User: The target is molybdenum cofactor biosynthesis protein MoaD from Desulfurella.

Target sequence: MIIRFYSTLREKVGKSVEINKDQVDIKSLIELLGIKDYIVDNNNLVIGTMILVNGKNILHINGLGTIVKNNDSVDFFPPAAGG

Starting nanobody, numbered sequentially along the chain: EVQLVESGGGLVQAGGFLRLSCELRGSISSSYMTAWFRQAPGKEREFVAGMLDATITEEFVKGRFTISRDNAKSTVYLQMSSLKPEDTAIYFCARGKNYLELATGDPSVYWGRGTQVTVSS

Backbone model:
């Protein structure tokens, strides 16, 4: 799966990485990447966070439980900088 | 206590291959990711590939470098193929809790001493 990072995440962890795994849910992917503190608060997405799987917002799939397969792409958009 | 020992570097012609090894000596509790970084002269150290229960690979080595492990030997490998002169660098093994800590060089990351890879044209 190809993982792309945007805005402030891109500055921290780079533009993109490839992850080789048959499948993983978004919650576990966030923990593997170590980005939880930027985009999750109390088991919910921080307001303004957008996560796309193959261009589709995970809130319209299964939220943090959305399954990502090895041939999928994931885009992480953190909240816009406040101010 | 914790040591990461790299080996397998050397001089190779373009198009060639090398396998780097990173042996863990000592113990690190639980779920640490093992990663390979490289640093070319005059450049910053950059993440190449990492492994925990999945593999993470940077785009610039996609399809050319493969990370794998042998838990019985406490060793992680970087198999490099289709080597190019721009792959010339000191390659470092590192261990950290997750991708972010490794990518940002958090002080808690354990580093090896590095092994030189030189790719001639």
């Amino acid at each position: 799966m190809i993982i792309r990072f945007y805005s402030t995440l891109r500055e921290k962890v780079g533009k993109s990485v490839e992850i080789n795994k048959d499948q993983v849910d978004i919650k576990s992917l966030i923990e593997l990447l170590g980005i939880k503190d930027y985009i999750v608060d109390n088991n919910n997405l921080v307001i303004g966070t957008m996560i796309l799987v193959n261009g589709k917002n995970i809130l319209h799939i299964n939220g943090l439980g959305t399954i990502v397969k090895n041939n999928d792409s994931v885009d992480f958009f953190p909240p816009a900088a406040g101010g | 206590e914790v040591q990461l020992v790299e080996s397998g570097g050397g001089l190779v012609q373009a198009g060639g291959f090398l396998r780097l090894s990173c042996e863990l000596r000592g113990s690190i509790s639980s779920s640490y990711m093992t990663a390979w970084f490289r640093q070319a002269p005059g450049k910053e150290r950059e993440f190449v590939a990492g492994m925990l229960d999945a593999t993470i690979t940077e785009e610039f080595v996609k399809g050319r470098f493969t990370i794998s492990r042998d838990n019985a030997k406490s060793t992680v490998y970087l198999q490099m193929s289709s080597l190019k002169p721009e792959d010339t660098a000191i390659y470092f093994c590192a261990r950290g809790k997750n991708y972010l800590e490794l990518a940002t060089g958090d002080p808690s990351v354990y580093w090896g001493r590095g092994t030189q890879v030189t790719v001639s044209s």

Advisor: All the structures and outcomes here are computed predictions, without experimental confirmation.

User: What does A54L do to the nanobody?

Advisor: It makes binding less likely, by the model. A54 in CDR2 rests against the target's K21, and with leucine there the complex has no reliable placement. The larger side chain may be hard to accommodate in this version of the binder, so the starting design remains the incumbent.

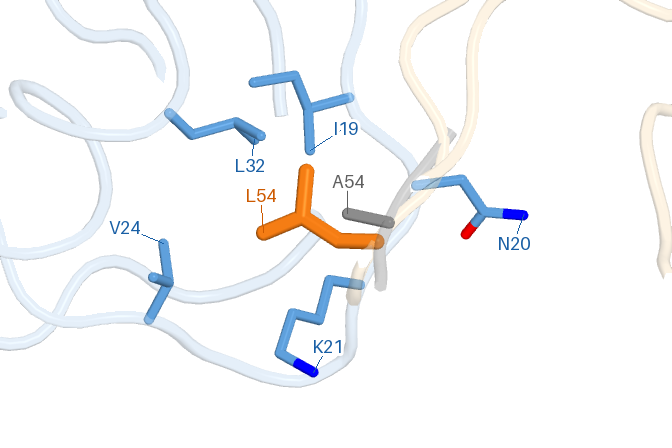
A54L near the target's I19, K21 and L32, with the old side chain gray, the new one orange and target residues blue. Each close-up shows one of several predicted models, with close polar atoms joined by dashes; the description keeps to bonds found in a majority of the models.

User: How about Y32E with T57Y?

Advisor: The pair is more likely to bind, by the model, and becomes the incumbent. Binder position 32 in CDR1 has no stable contact either way. Position 57 in CDR2 keeps its backbone hydrogen bond to E18 on a target strand, a bond that needs no particular side chain. These contacts don't explain the gain, and neither mutation can take sole credit.

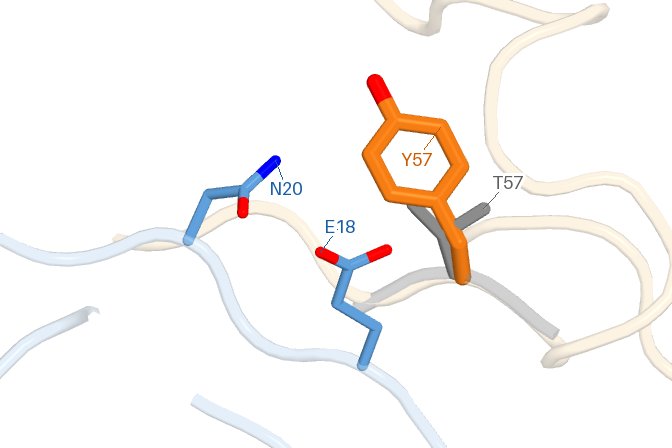
T57Y beside the target's E18 and N20.

User: Next, E58R and L100P?

Advisor: Predicted binding becomes far less likely, and both are dropped. E58 only grazes the target's S16 and V17, whereas L100 in CDR3 lies against V13, G34 and Y38 and forms a backbone hydrogen bond with L33. Proline has no amide hydrogen and restricts the backbone, which could explain why the model no longer settles on a complex, though the charge reversal may contribute.

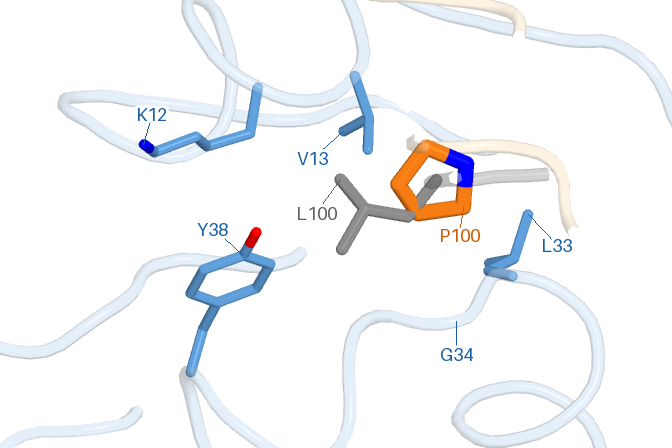
L100P among the target's V13, L33, G34 and Y38.

User: What happens with Y57F, Y99L and T104Y together?

Advisor: The model rates this variant much less likely to bind and cannot place it with confidence. In the incumbent, Y57 pairs with the target's E18, and T104 brushes K12. Y99 touches the target's F5, V13, V17 and L33 and hydrogen-bonds to the backbones of V13 and L32. Any of the mutations could be responsible, and none is kept.

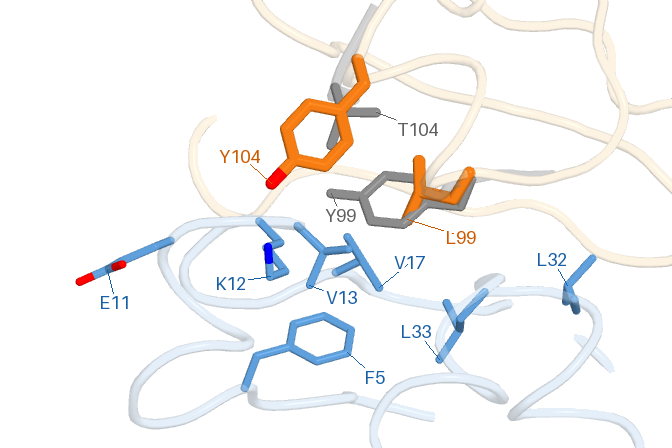
Y99L and T104Y with the target's F5, K12, V13, V17 and L33.

User: And I56R by itself?

Advisor: Binding is far less likely, by the model, so isoleucine stays. I56 in CDR2 nestles against the target's V17, I19 and L32, all hydrophobic. Arginine would bring a long, charged side chain into that patch, a plausible reason that no dependable complex emerges.

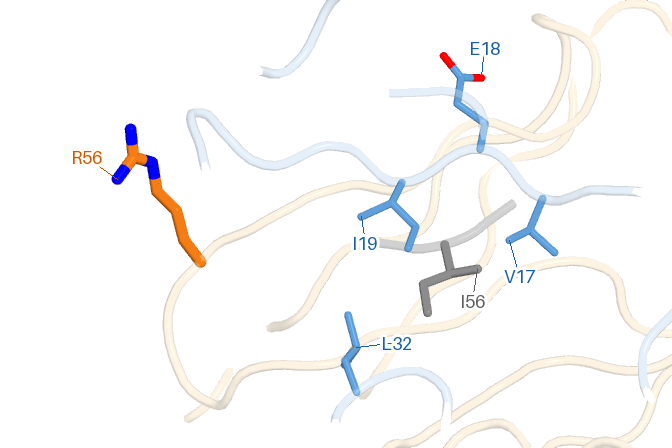
I56R laid onto the earlier design's pose, near the target's V17, I19 and L32.

User: What about Y57W plus Y99K?

Advisor: The predicted chance of binding falls sharply, and the incumbent stands. The binding geometry becomes uncertain. Lysine puts a charge where Y99 meets the target's nonpolar F5, V13, V17 and L33, which is probably costly, but the bulky tryptophan beside E18 cannot be cleared of blame.

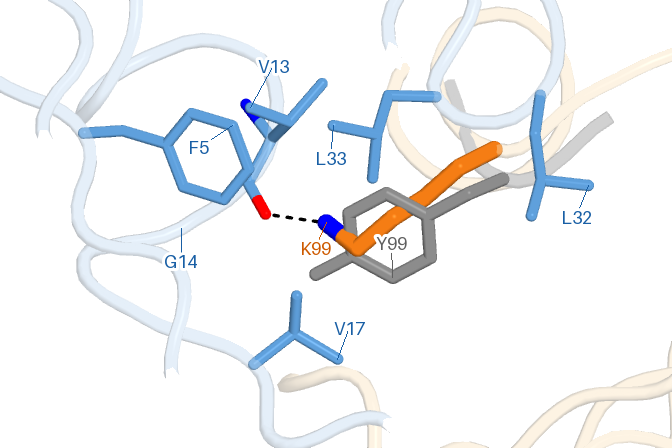
Y99K near the target's F5, V13, V17 and L33.

User: How do A54F and L100I fare?

Advisor: They leave the design about as likely to bind, by the model, and are not adopted. F54 trades the target's K21 for I19 and L32, natural partners for a nonpolar ring. I100 reproduces leucine's contacts. Meanwhile the binder's I56 loses touch with the target's L32, and Y99 loses its backbone bond to that residue, so gains and losses may cancel.

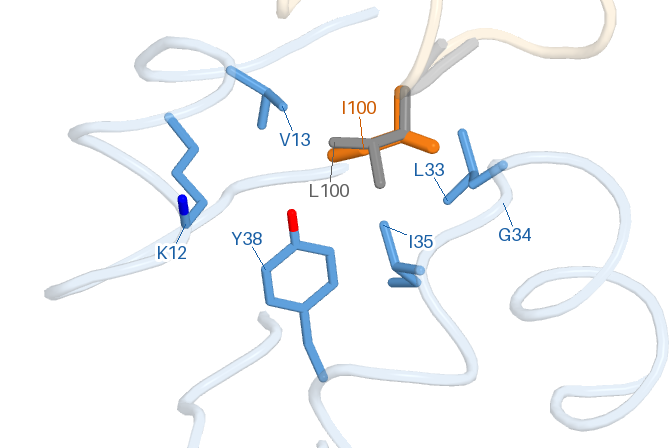
L100I against the target's V13, L33, G34 and Y38.

User: Now L52I, Y99R and A103V?

Advisor: This combination is much less likely to bind in the prediction and is set aside. L52 sits against the target's L32 and A103 against V13, and both replacements branch close to the backbone. Arginine at 99, like lysine earlier, introduces charge into a greasy site. That is a reasonable suspect, although with no trustworthy structure the effects cannot be separated.

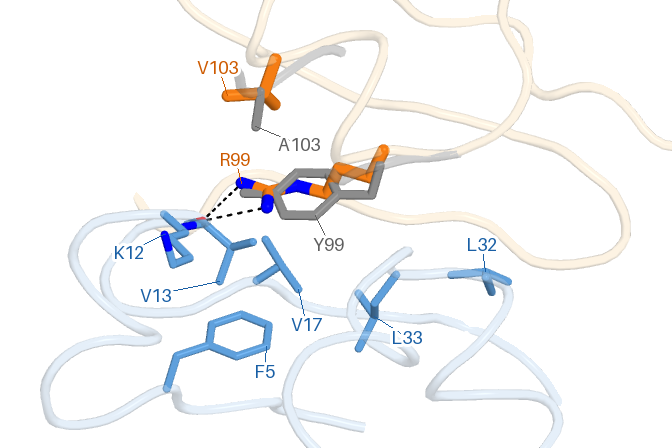
Y99R and A103V around the target's F5, V13, V17 and L33.

User: What comes of D53L with N98Q?

Advisor: By the model, binding becomes far less likely, and neither is retained. D53 in CDR2 forms a salt bridge with the target's K21, which leucine cannot make. N98 in CDR3 fits against the target's L33 and G34, where a longer glutamine might be awkward. Either could account for the failure to find a convincing arrangement.

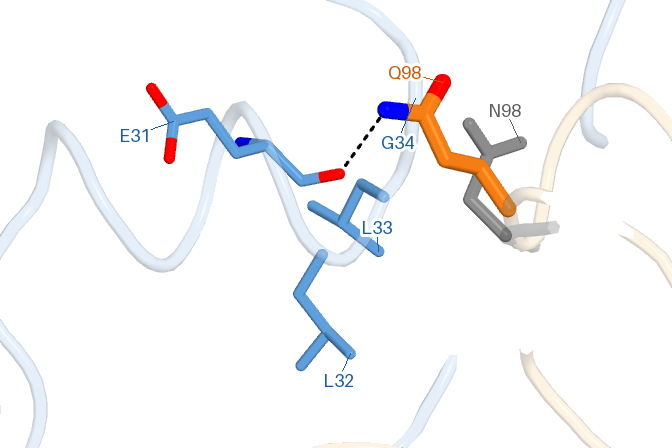
N98Q next to the target's L32, L33 and G34.

User: And D53E with T104Y?

Advisor: The model finds this pair much less likely to bind, so the incumbent is unchanged. Glutamate preserves the charge facing the target's K21 but carries it farther out, while tyrosine adds bulk where T104 just reaches K12. The complex is poorly defined. Keeping the negative charge is not enough in this pair, though T104Y, also present in round 4, may be the problem.

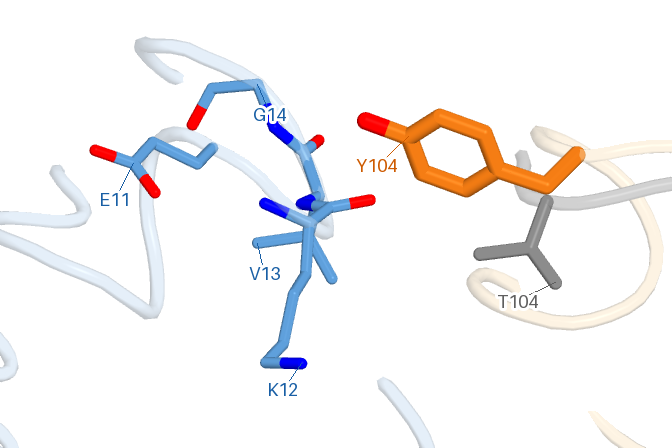
T104Y by the target's E11, K12 and V13.

User: What do I56S and Y99F do?

Advisor: They make the design less likely to bind, by the model, and are discarded. Small, polar S56 loses the hold on the target's V17, I19 and L32. F99 keeps tyrosine's nonpolar contacts but neither hydrogen bond.

The nanobody also shifts. Its T55 and Y57 lose their backbone bonds to the target's N20 and E18, and A54 leaves K21. Instead, its E59 pairs with N20 and E58 forms a salt bridge with K21. A likely reading is that I56 helps hold CDR2 in register along the target strand.

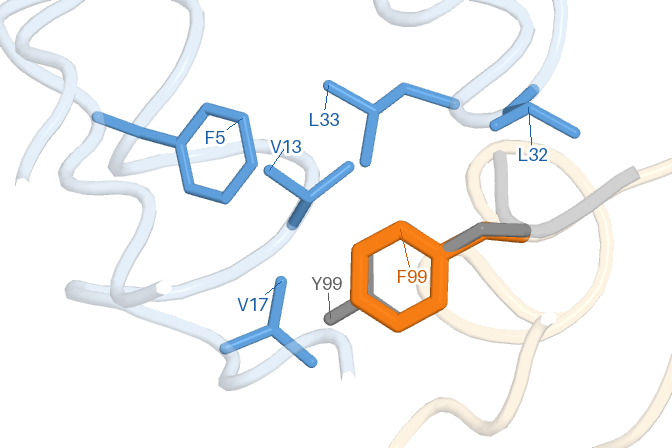
Y99F among the target's F5, V13, V17 and L33.

User: How about S31N and A103M?

Advisor: Together they raise the predicted likelihood of binding and give a new incumbent. Binder residue 31 makes no lasting contact before or after. Position 103 in CDR3 still touches the target's V13, and a flexible, nonpolar methionine may cover that valine better than alanine does. The round does not isolate either mutation.

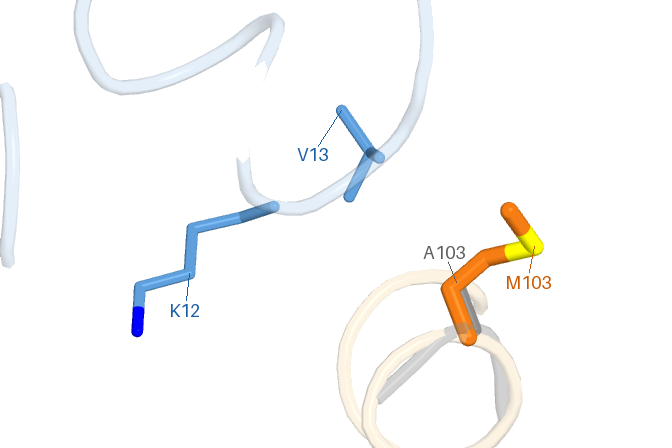
A103M beside the target's K12 and V13.

User: What does E58A do?

Advisor: The design is more likely to bind, by the model, and E58A is carried forward. The glutamate only skims the target's S16, and alanine has no regular partner. Elsewhere, the binder's L100 picks up contact with Y38. Removing a charge that has no salt bridge in the incumbent may lower the cost of shedding water on binding, but that is an inference.

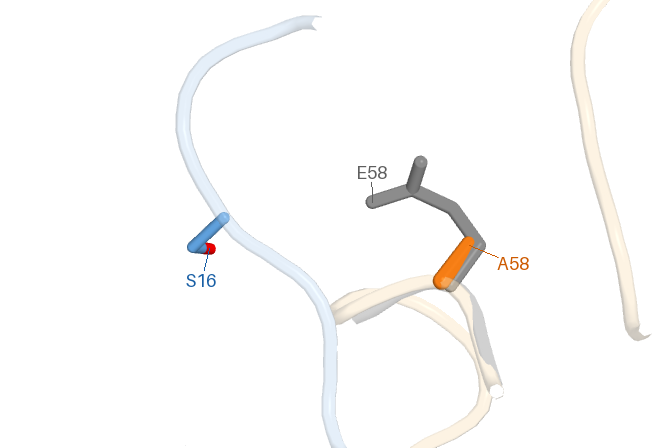
E58A near the target's S16.

User: Next, M33W with L100M?

Advisor: Binding is predicted to be far less likely, and both are rejected. The binder's W33 in CDR1 touches the target's L32 as methionine did, but L52 loses its contact there. M100 retains leucine's interactions and also reaches the target's K12 and I35. That wider reach does not explain the drop. Tryptophan may crowd the space around L32, though it is not tested alone.

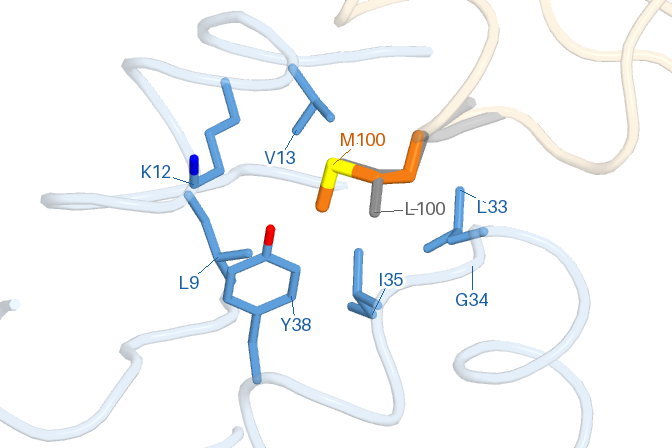
M100, from the L100M mutation, with the target's K12, V13, G34, I35 and Y38.

User: What about Y99L on its own?

Advisor: The modelled likelihood of binding is essentially unchanged, and the incumbent keeps tyrosine. Leucine holds on to the backbone bond with the target's L32 and the contact with L33, while giving up F5, V13 and V17. The binder's L100 takes over from T104 in touching K12. So the ring and hydroxyl appear dispensable here, suggesting that round 4's loss involves its other mutations or the earlier background.

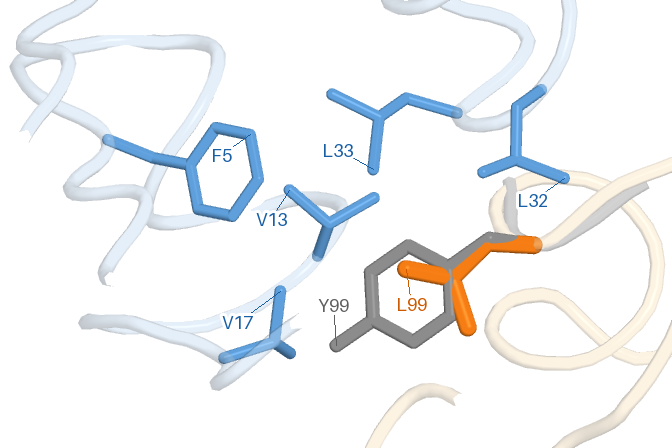
Y99L facing the target's F5, V13, V17, L32 and L33.

User: And M33I, A54L and Y99L together?

Advisor: This set is more likely to bind, by the model, and takes over as incumbent. The binder's I33 maintains contact with the target's L32. L54 keeps K21 and extends to I19 and L32, adding nonpolar coverage. L99 meets V17 and L33 and preserves its backbone bond to L32. The binder's T55 gains another hydrogen bond to N20, L52 leaves L32, and L100 again replaces T104 at K12.

A54L alone hurts the starting design, and Y99L alone is neutral, so their effects may depend on surrounding residues, or M33I may supply the gain.

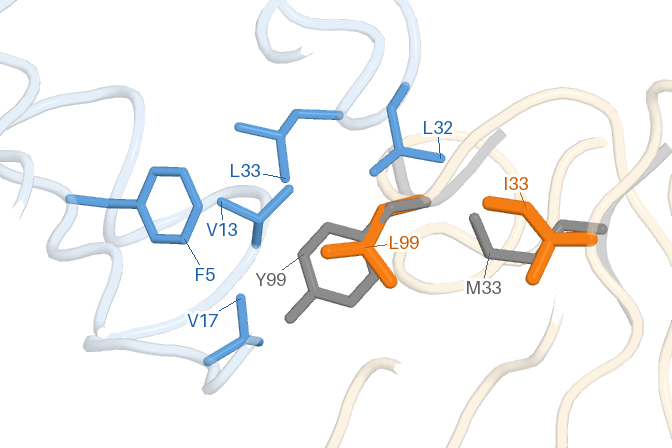
Y99L and M33I around the target's V17, L32 and L33.

User: What happens with L54M and T55S?

Advisor: The model sees binding as about equally likely, so the incumbent stays. M54 covers the same target residues as leucine: I19, K21 and L32. S55 keeps the backbone pairing with N20 but loses threonine's additional hydrogen bond, while the binder's L52 returns to L32. Both swaps are chemically mild, which fits the level result.

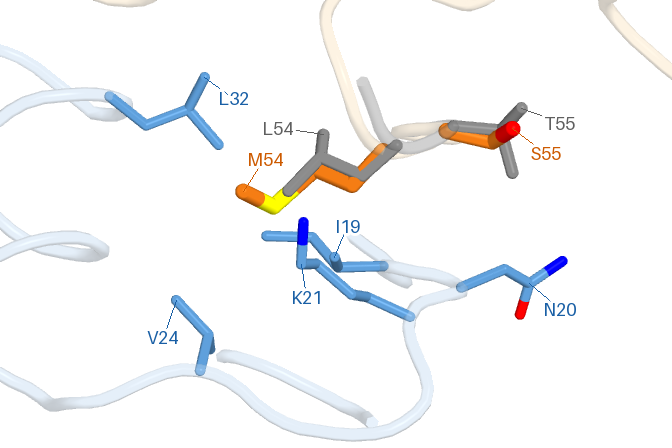
L54M and T55S along the target's I19, N20, K21 and L32.

User: How do N98R and L99G fare?

Advisor: They are far less likely to bind, by the model, and are not kept. Arginine is much larger than the asparagine lying against the target's G34. Glycine removes the side chain that meets V17 and L33, and may loosen the backbone bonded to L32. No credible complex is predicted, and either mutation could be the cause.

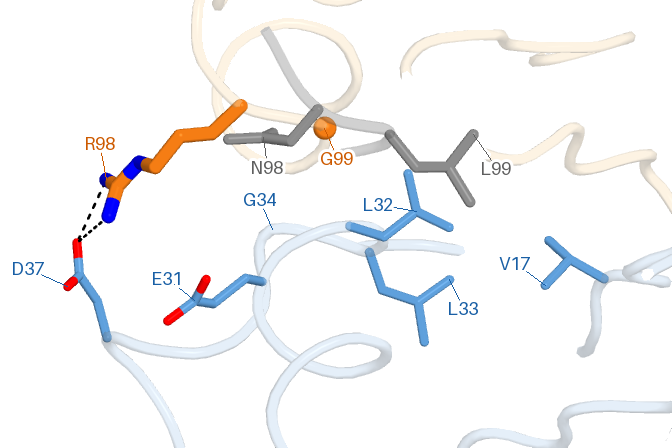
N98R and L99G near the target's V17, L32, L33 and G34.

User: Which design is best overall?

Advisor: The incumbent from round 16, carrying S31N, Y32E, M33I, A54L, T57Y, E58A, Y99L and A103M. By the model, it is far more likely to bind than the start, and its interface is predicted with confidence.

Final sequence: EVQLVESGGGLVQAGGFLRLSCELRGSISSNEITAWFRQAPGKEREFVAGMLDLTIYAEFVKGRFTISRDNAKSTVYLQMSSLKPEDTAIYFCARGKNLLELMTGDPSVYWGRGTQVTVSS

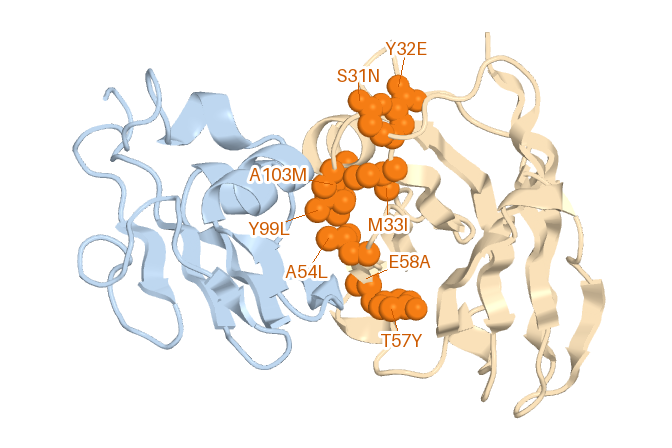
The whole final complex, with the target pale blue, the binder pale orange and side chains that differ from the start as orange spheres.

User: What does this target want from a binder?

Advisor: The predictions favor backbone pairing supported by nonpolar side chains. In CDR2, binder residues 55 and 57 pair with the target's N20 and E18, while isoleucine at 56 covers V17, I19 and L32. Aspartate at 53 faces K21, leucine or methionine suits 54 in the final background, and alanine is preferred to glutamate at 58. In CDR1, isoleucine at 33 meets the target's L32.

In CDR3, the backbones of 99 and 100 bond to the target's L32 and L33. The predictions favor leucine or tyrosine at 99, leucine or isoleucine at 100 and methionine at 103, covering the patch around V13, V17 and L33, with asparagine at 98 against G34.

The clearest thing to avoid is arginine at binder position 56. Also disfavored, though only tested in combinations, are serine at 56, charge or glycine at 99, proline at 100, tryptophan at 33, tyrosine at 104, and replacing D53 or N98.